A tyrosine in a loop, flanked by an asparagine and an aspartate, marks the site considered here on the SpoIIAA-like protein from Pontibacter. The binder is an antibody Fv. Every structure and binding outcome below comes from computational prediction, and none has been measured.

Target sequence: MILLQNSILRLEYNPATDILQVRYPDLQRYHLSEIRHSLQIMVETIRNYDVRKLMLDARTTSIEIEEEENRQLTLELAGMLSKTRLTKVARVQPSDPEKESRAQRNIEAARKAGILNYEVGTFTTPEEALIWLKA

Starting Fv: VH: EVQLQQSGPELVKPGASVKMSCKASGYTSIPNLIHWVKQKPGQGLEWIGYIITDKGYTKYNEKFKGKATLTSDKSSSTAYMELSSLTSEDSAVYYCARPRSLEYWGQGTLVTVSA VL: DIVMTQSPATLSVTPGDRVSLSCRASQSVRFQLHWYRQKSHESPRLLIKYADELASGIPSRFSGSGSGSDFTLSINSVEPEDVGVYYCQNTYNKLTTFGSGTKLEIK

A model of the two together, with the target as the first chain:
Amino acid sequence: MILLQNSILRLEYNPATDILQVRYPDLQRYHLSEIRHSLQIMVETIRNYDVRKLMLDARTTSIEIEEEENRQLTLELAGMLSKTRLTKVARVQPSDPEKESRAQRNIEAARKAGILNYEVGTFTTPEEALIWLKA
Amino acid sequence: EVQLQQSGPELVKPGASVKMSCKASGYTSIPNLIHWVKQKPGQGLEWIGYIITDKGYTKYNEKFKGKATLTSDKSSSTAYMELSSLTSEDSAVYYCARPRSLEYWGQGTLVTVSA
Amino acid sequence: DIVMTQSPATLSVTPGDRVSLSCRASQSVRFQLHWYRQKSHESPRLLIKYADELASGIPSRFSGSGSGSDFTLSINSVEPEDVGVYYCQNTYNKLTTFGSGTKLEIK
């Protein structure tokens, strides 16, 4: 079922598995405030529907902001997600050493900040991520 | 802010059923997820289950499966709970509430089961 | 199941007193702990969400602290309208659980 759809996000939820699937938005400098607002709405929707498992699909996500801006946005999102009842978050991204390295640095930064209260997994296909979220 | 208005008190006989309502005030749509909570007189709070109101999906505390049935009606912006096969153990105040930390509660529906 | 233990069961105070109410979880609930006050014949009202965040419209004399398994609700200067039963609630697990409550009375 679709819980919310706007120009930036489409939130597709399966209540039987309690998995929310979201295509992670393109990160463009000119639209960063709208992206932040949409991510806040996503987190609010997660809270309103008591979602426990999240898949963020970044396979087609373009990143046009600086690494430090991306790191800060990642930490902000992790902080907001810590105020939900999420237990697992799966990240789906392409097999790209640069993107994989960046994601690992950002996850480690959130872990060191002590704000990860859910398990984080990283995958290259939605099928693998779904198997892990269902476990 | 959404206010939840619940139906009035019910006096019912053992073995009967009762159906109560929870409605968003004014022109506001019913919240997307509604929780239901039981409180027996002089006792604490007990979670019954929830309903995704625009989709009709329900999830129950196992203790209340077969006792409580949650439904909703989009055209009237109303969520419902039906209690079946009533006994004196079902005498309580029943609240509807929004999901996030249960921030917004209805005023409660008193159910009294009396022979 | 996560058991929520509240203490004391009853607290009798004089207006103006500073009071602290305890809530302990049988295992870590991280920040997923909320506080409610229920006045006689009323529905519960949220006071503190996520351990330390003051809910909208709640007076600043209320505050919360703690994380993991040990939490405190503080009232800096008790007022007569603060009489009621205070509940903590964990939302960490699927079956949301409430503490048994602390009754606050005015001497």

Numbering runs sequentially along each chain rather than by an antibody scheme. Binder residues are labeled heavy or light, and all others belong to the target. Each variant is compared with the parent sequence, the best design up to that point.

## Variant 1: CDR-H2

Heavy Ile52Leu/Tyr57Ile is predicted to weaken binding. In the parent, heavy Ile52 lies against target Met1 and Tyr49, and heavy Tyr57 against Pro15. The variant cannot be placed reliably on the target. Both replacements are hydrophobic, so side-chain shape may matter here. The starting sequence remains the parent.

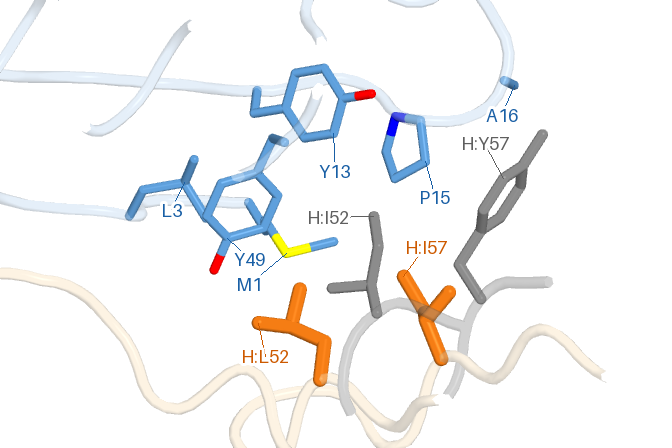
Heavy Ile52Leu/Tyr57Ile near target Met1, Pro15 and Tyr49, with old side chains in gray, new ones in orange and target residues in blue. The close-ups each come from a single predicted structure, whose polar contacts are dashed; only those that persist from model to model count as bonds in the text.

## Variant 2: CDR-H3 and CDR-L3

Heavy Arg100Trp with light Thr91Asp underperforms in silico and is dropped. Heavy Arg100 originally rests on target Asn48, while light Thr91 only grazes Arg85. An aspartate might seem to suit that arginine, but no dependable binding mode emerges to show what either new residue does.

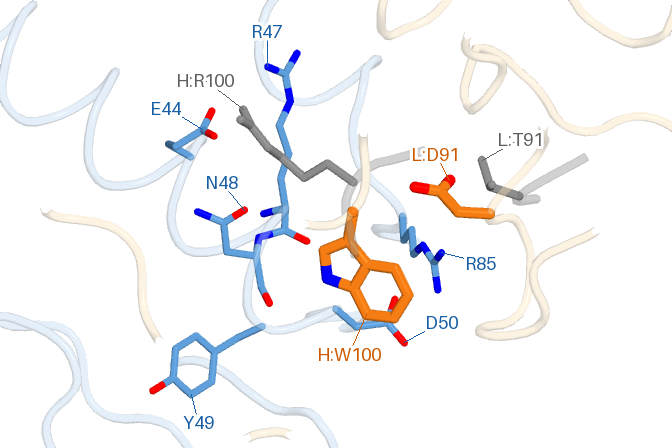
Heavy Arg100Trp and light Thr91Asp near target Asn48, Asp50 and Arg85.

## Variant 3: CDR-H2 and CDR-L3

Heavy Lys55Met with light Asn93Asp/Leu95His is predicted to strengthen binding greatly. Heavy Lys55 packs on target Met1, whereas the methionine reaches both Met1 and Pro15, plausibly suiting this nonpolar patch better than a charged side chain. Light Asp93 brings negative charge near Arg52 and Arg85, though it only brushes them, and light residue 95 makes no lasting contact in either form.

Elsewhere, heavy Tyr50 gains packing and a hydrogen bond with Asp50, heavy Tyr57 reaches Ala16, and light Lys94 loses its salt bridge to Asp18. The three substitutions cannot be credited separately, and all enter the parent sequence.

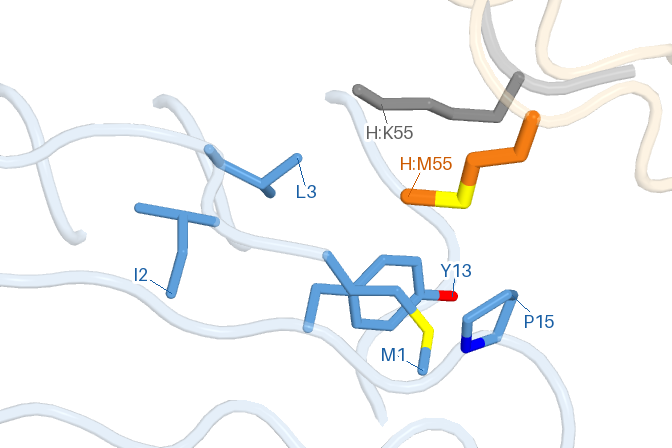
Heavy Lys55Met beside target Met1 and Pro15.

## Variant 4: CDR-L1 and CDR-L3

Light Leu33Val/Thr91Ser leaves predicted binding essentially unchanged. Light residue 33 stays clear of the target, and light Ser91 skims Arg85 as the threonine does, so trimming these side chains probably costs little. The parent is retained.

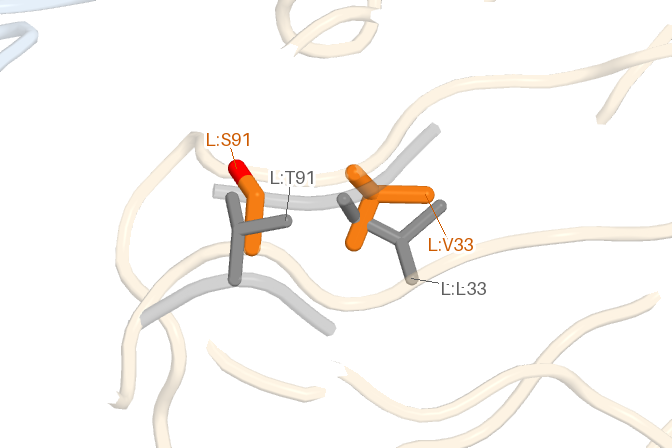
Light Leu33Val/Thr91Ser, with no target residue near enough to draw.

## Variant 5: CDR-H2 and CDR-L1

Heavy Tyr57Leu with light Phe31His is computed to be strongly unfavorable. In the parent, heavy Tyr57 covers target Pro15 and Ala16 and hydrogen-bonds to the Pro15 backbone, while light Phe31 leans on Lys83. Leucine cannot form that bond, and histidine offers less nonpolar surface to the lysine's stem. The variant's placement is too uncertain to confirm either explanation, and it is discarded.

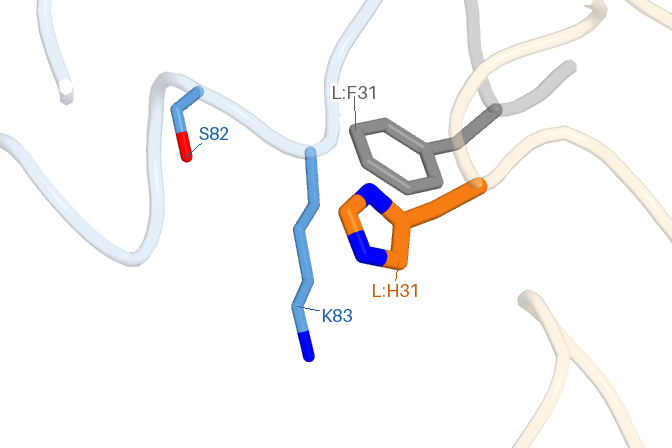
Light Phe31His beside target Ser82 and Lys83.

## Variant 6: CDR-H1, CDR-L2 and CDR-L3

Heavy Asn32Tyr with light Tyr50Ser/Asp93Gln is expected to hurt considerably. Light Tyr50 packs on target Arg47, a contact the small serine does not keep. Heavy residue 32 trades a glancing touch on Tyr49 for one on Asn48, and light Gln93 lacks the negative charge near Arg52. The Fv shifts, separating heavy Tyr50 from Asp50. The parent stands.

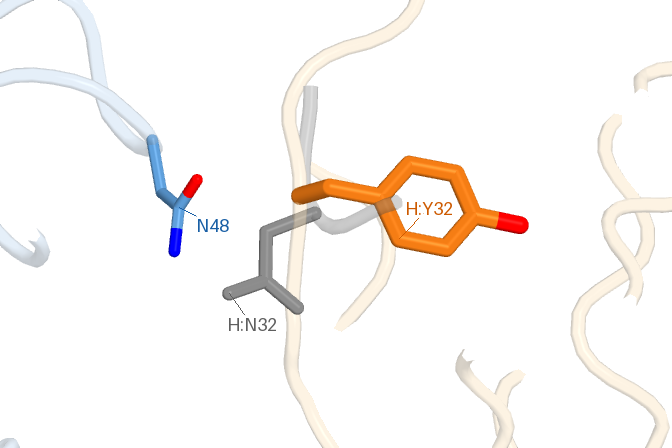
Heavy Asn32Tyr near target Asn48, with the parent overlaid on the new pose.

## Variant 7: CDR-L1 and CDR-L2

Light Arg30Asp/Tyr50Arg underperforms by a wide margin in silico. Light Arg30 donates hydrogen bonds to the target backbone at Thr84 and Leu86, which an aspartate side chain cannot do. Light Arg50 leaves Arg47 to bond with the Thr84 backbone and pack on Asn117. This apparently fails to compensate, as the Fv moves and heavy Leu33 and Tyr50 lose their respective contacts with Tyr49 and Asp50. Neither substitution is kept.

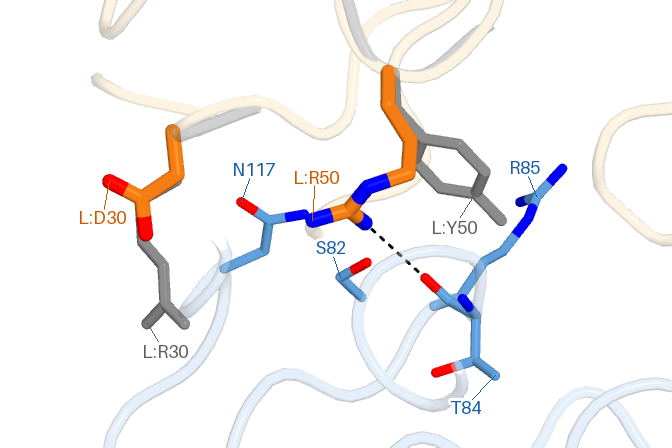
Light Arg30Asp/Tyr50Arg near target Thr84, Arg85 and Asn117, with the parent overlaid on the new pose.

## Variant 8: CDR-L1 and CDR-L3

With light Arg30Asn/Phe31Ser/Asp93Thr, predicted binding weakens sharply. Light Asn30 and Ser31, probably too short, give up the backbone bonds to target Thr84 and Leu86 and the packing on Lys83. Light Thr93 remains peripheral. Heavy Tyr50 also loses Asp50, and the variant is set aside despite new heavy-chain packing on Met1 and Leu3.

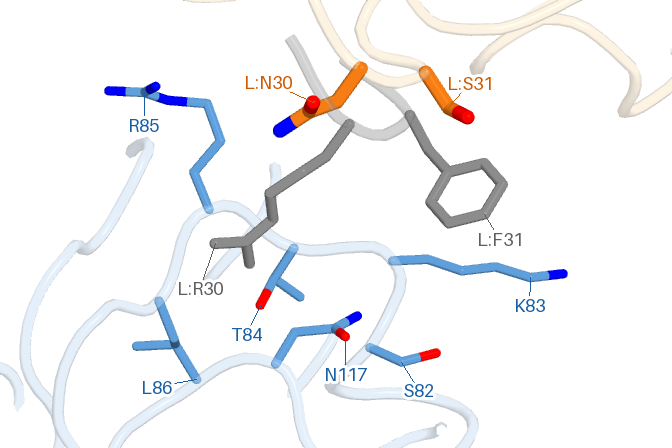
Light Arg30Asn/Phe31Ser beside target Lys83, Thr84 and Leu86.

## Variant 9: CDR-H2 and CDR-L3

Heavy Ile52Lys with light Lys94Arg is computed to be markedly unfavorable. Heavy Ile52 packs on target Pro15 in this parent, while the lysine packs on Tyr49 and hydrogen-bonds to its backbone and to Tyr13. Heavy Tyr57, however, comes away from Pro15 and Ala16. That loss, or the cost of a charge in a nonpolar patch, may outweigh the new bonds. Light residue 94 merely switches a faint contact from Arg52 to Arg85. The parent is unchanged.

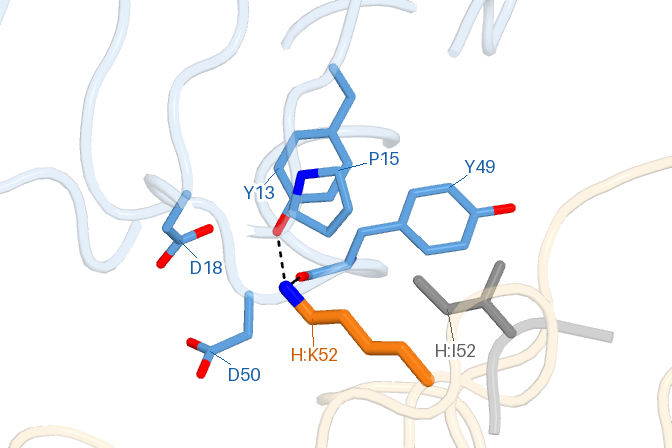
Heavy Ile52Lys among target Tyr13, Pro15 and Tyr49.

## Variant 10: CDR-H3 and CDR-L1

Heavy Arg100Gln with light Phe31Trp is predicted to weaken binding substantially. Heavy Arg100 packs on target Arg47, Asn48 and Arg85 and forms a salt bridge with Asp50. Glutamine removes the like-charge proximity to Arg85, but forfeits the bridge and the Arg47 contact. Light Trp31 keeps Lys83 and adds Asn117, making the lost bridge the likelier cause, though it is not isolated. Both are rejected.

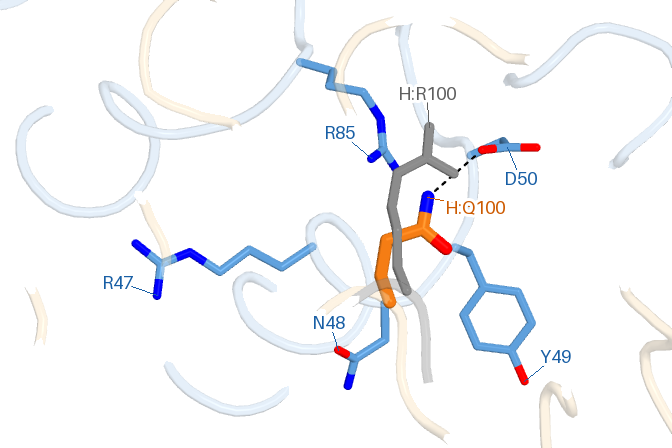
Heavy Arg100Gln near target Arg47, Asn48, Asp50 and Arg85.

## Variant 11: CDR-H1, CDR-H2 and CDR-L3

Heavy Leu33Phe/Tyr50Trp with light Tyr92Glu is expected to hurt badly. In the parent, heavy Leu33 sits on target Tyr49, heavy Tyr50 hydrogen-bonds to Asp50, and light Tyr92 packs on Arg85 while its backbone bonds to Arg52 and Arg85. Larger rings may crowd the central loop, and glutamate removes an aromatic surface. With no well-defined complex predicted, these remain conjectures, and the parent stays.

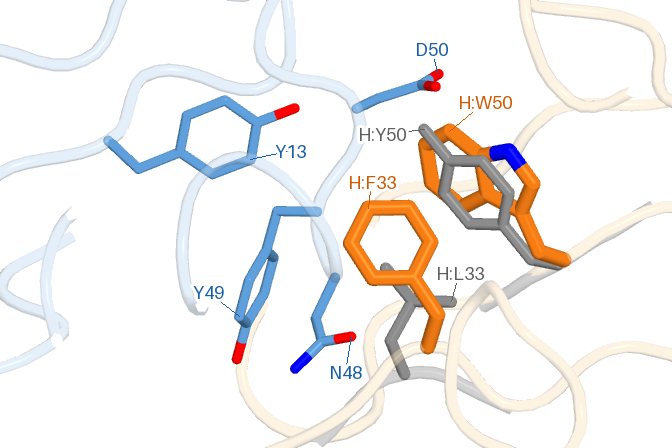
Heavy Leu33Phe/Tyr50Trp near target Tyr49 and Asp50, with the variant overlaid on the parent's pose.

## Variant 12: CDR-H3 and CDR-L2

Heavy Pro99Ser with light Tyr50Leu/Asp52Trp falls far below the parent in silico. Heavy Ser99 replaces packing on target Asn48 with a bond to its backbone. Light Leu50 meets Lys83 instead of Arg47, and light Trp52 makes no sustained contact where the aspartate lay just within reach of Lys83. The Fv repositions and loses the heavy Leu33 and Tyr50 contacts on Tyr49 and Asp50, which may explain the decline. None is carried forward.

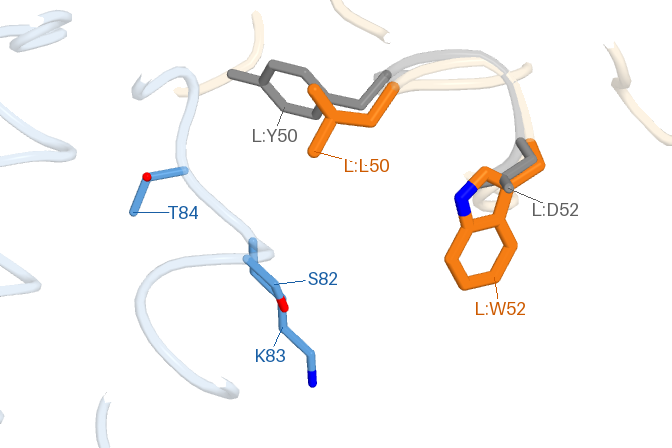
Light Tyr50Leu/Asp52Trp near target Lys83 and Thr84, with the parent overlaid on the new pose.

## Variant 13: CDR-H1 and CDR-H2

Heavy Asn32Asp/Asp54Asn is computed to be favorable. Heavy Asn32 only grazes target Tyr49, and neither heavy Asp54 nor the two replacements contact the target consistently, so direct interactions do not explain the gain. Moving the charge may instead resettle the loops. Heavy Ser29, Ile30 and Pro31 now pack on Ile41, Thr45 and Leu3, respectively, while heavy Ile52 and Met55 leave Pro15 and heavy Tyr57 loses its hydrogen bond there. This variant becomes the parent sequence.

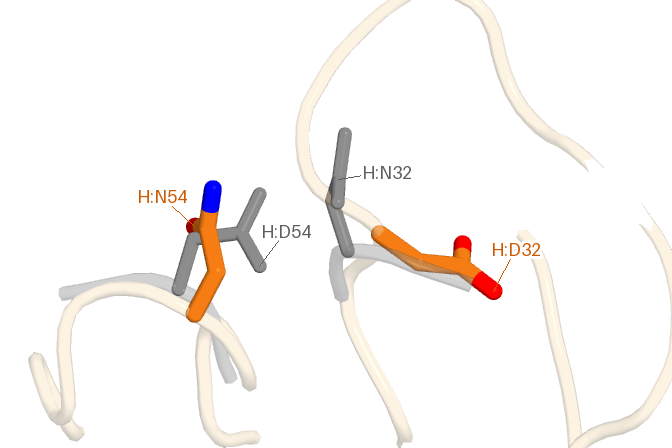
Heavy Asn32Asp/Asp54Asn with the parent overlaid on the new pose and no target residue near enough to draw.

## Variant 14: CDR-L2 and CDR-L3

For light Tyr50Asp/Thr91His, the prediction is much weaker binding. Light Asp50 loses the tyrosine's packing on target Arg47 and forms no salt bridge in return. Light His91 packs on and hydrogen-bonds to Arg85, which the threonine hardly reaches, but heavy Arg100 loses its bridge to target Asp50. The losses appear to dominate, and the parent is kept.

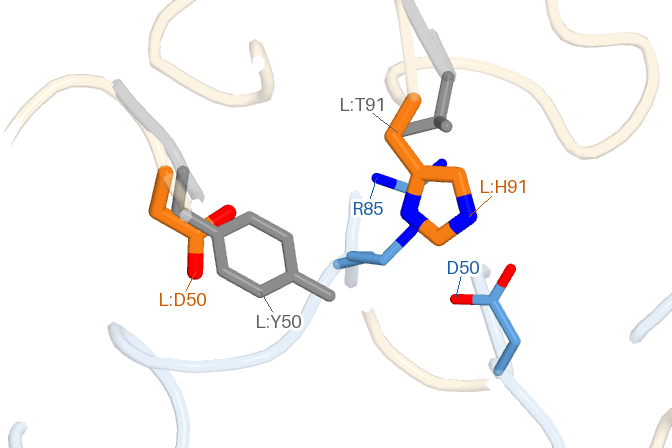
Light Tyr50Asp/Thr91His with target Asp50 and Arg85.

## Variant 15: CDR-H2, CDR-L1 and CDR-L2

Heavy Tyr57Asp with light Phe31Gly/Asp52Gly underperforms severely in silico. Heavy Tyr57 now covers target Met1 and Pro15, a surface ill suited to a carboxylate. The glycines remove both the light Phe31 packing on Lys83 and the salt bridge that light Asp52 makes with it in this parent. No trustworthy pose is obtained, and the variant is dropped.

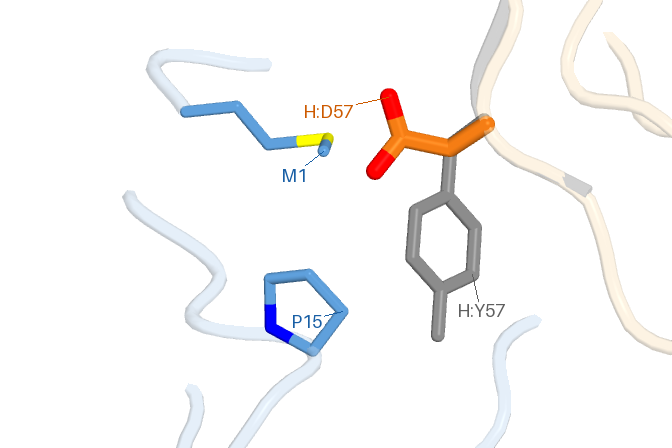
Heavy Tyr57Asp near target Met1 and Pro15, with the variant overlaid on the parent's pose.

## Variant 16: CDR-L1 and CDR-L3

Light Gln32His/Tyr92Arg is expected to hurt binding greatly. Light residue 32 keeps its packing on target Arg85 but moves its hydrogen bond from the Lys83 backbone to that of Thr84. Light Arg92 loses the tyrosine's packing on Arg52 and its main-chain bonds to Arg52 and Arg85, perhaps repelled by these like charges. Heavy Tyr50 also loses its bond to Asp50. The parent is retained.

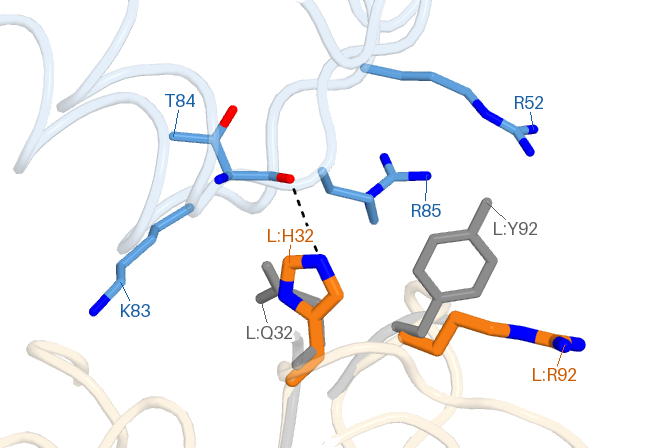
Light Gln32His/Tyr92Arg near target Arg52, Lys83, Thr84 and Arg85.

## What the predictions favor

Variant 13 is the best design overall, with a confidently modeled interface and far stronger predicted binding than the start. It carries heavy Asn32Asp/Asp54Asn/Lys55Met and light Asn93Asp/Leu95His.

Final Fv: VH: EVQLQQSGPELVKPGASVKMSCKASGYTSIPDLIHWVKQKPGQGLEWIGYIITNMGYTKYNEKFKGKATLTSDKSSSTAYMELSSLTSEDSAVYYCARPRSLEYWGQGTLVTVSA VL: DIVMTQSPATLSVTPGDRVSLSCRASQSVRFQLHWYRQKSHESPRLLIKYADELASGIPSRFSGSGSGSDFTLSINSVEPEDVGVYYCQNTYDKHTTFGSGTKLEIK

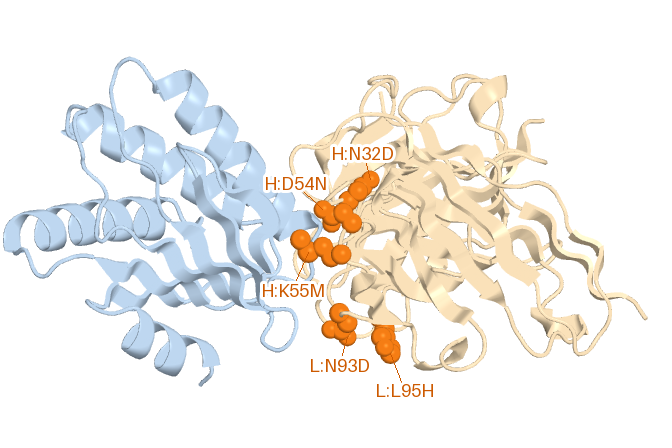
The final complex, with the target in pale blue, the binder in pale orange and side chains that differ from the start as orange spheres.

Because substitutions were tested in groups, preferences at single positions are inferences. At the center, the predictions favor hydrophobic heavy Ile30, Leu33 and Ile52 around target Tyr49, with heavy Pro99 on Asn48. Target Asp50 takes a hydrogen-bond donor and positive charges, supplied by heavy Tyr50, Lys59 and Arg100. The Met1 and Pro15 patch suits nonpolar and aromatic side chains, here heavy Met55 and Tyr57.

On the target's basic flank, the predictions favor aromatic rings backed by acids. Light Tyr50, Phe31 and Tyr92 pack on Arg47, Lys83 and Arg52, respectively, while light Asp52, Glu53 and Asp93 provide salt bridges. Light Arg30 and Gln32 supply polar side chains long enough to reach the backbone from Lys83 to Leu86.

The changes to avoid are replacing these rings with small or charged residues, shortening light Arg30, placing charge in the nonpolar patch, and gaining new hydrogen bonds at the expense of the contacts with target Asp50.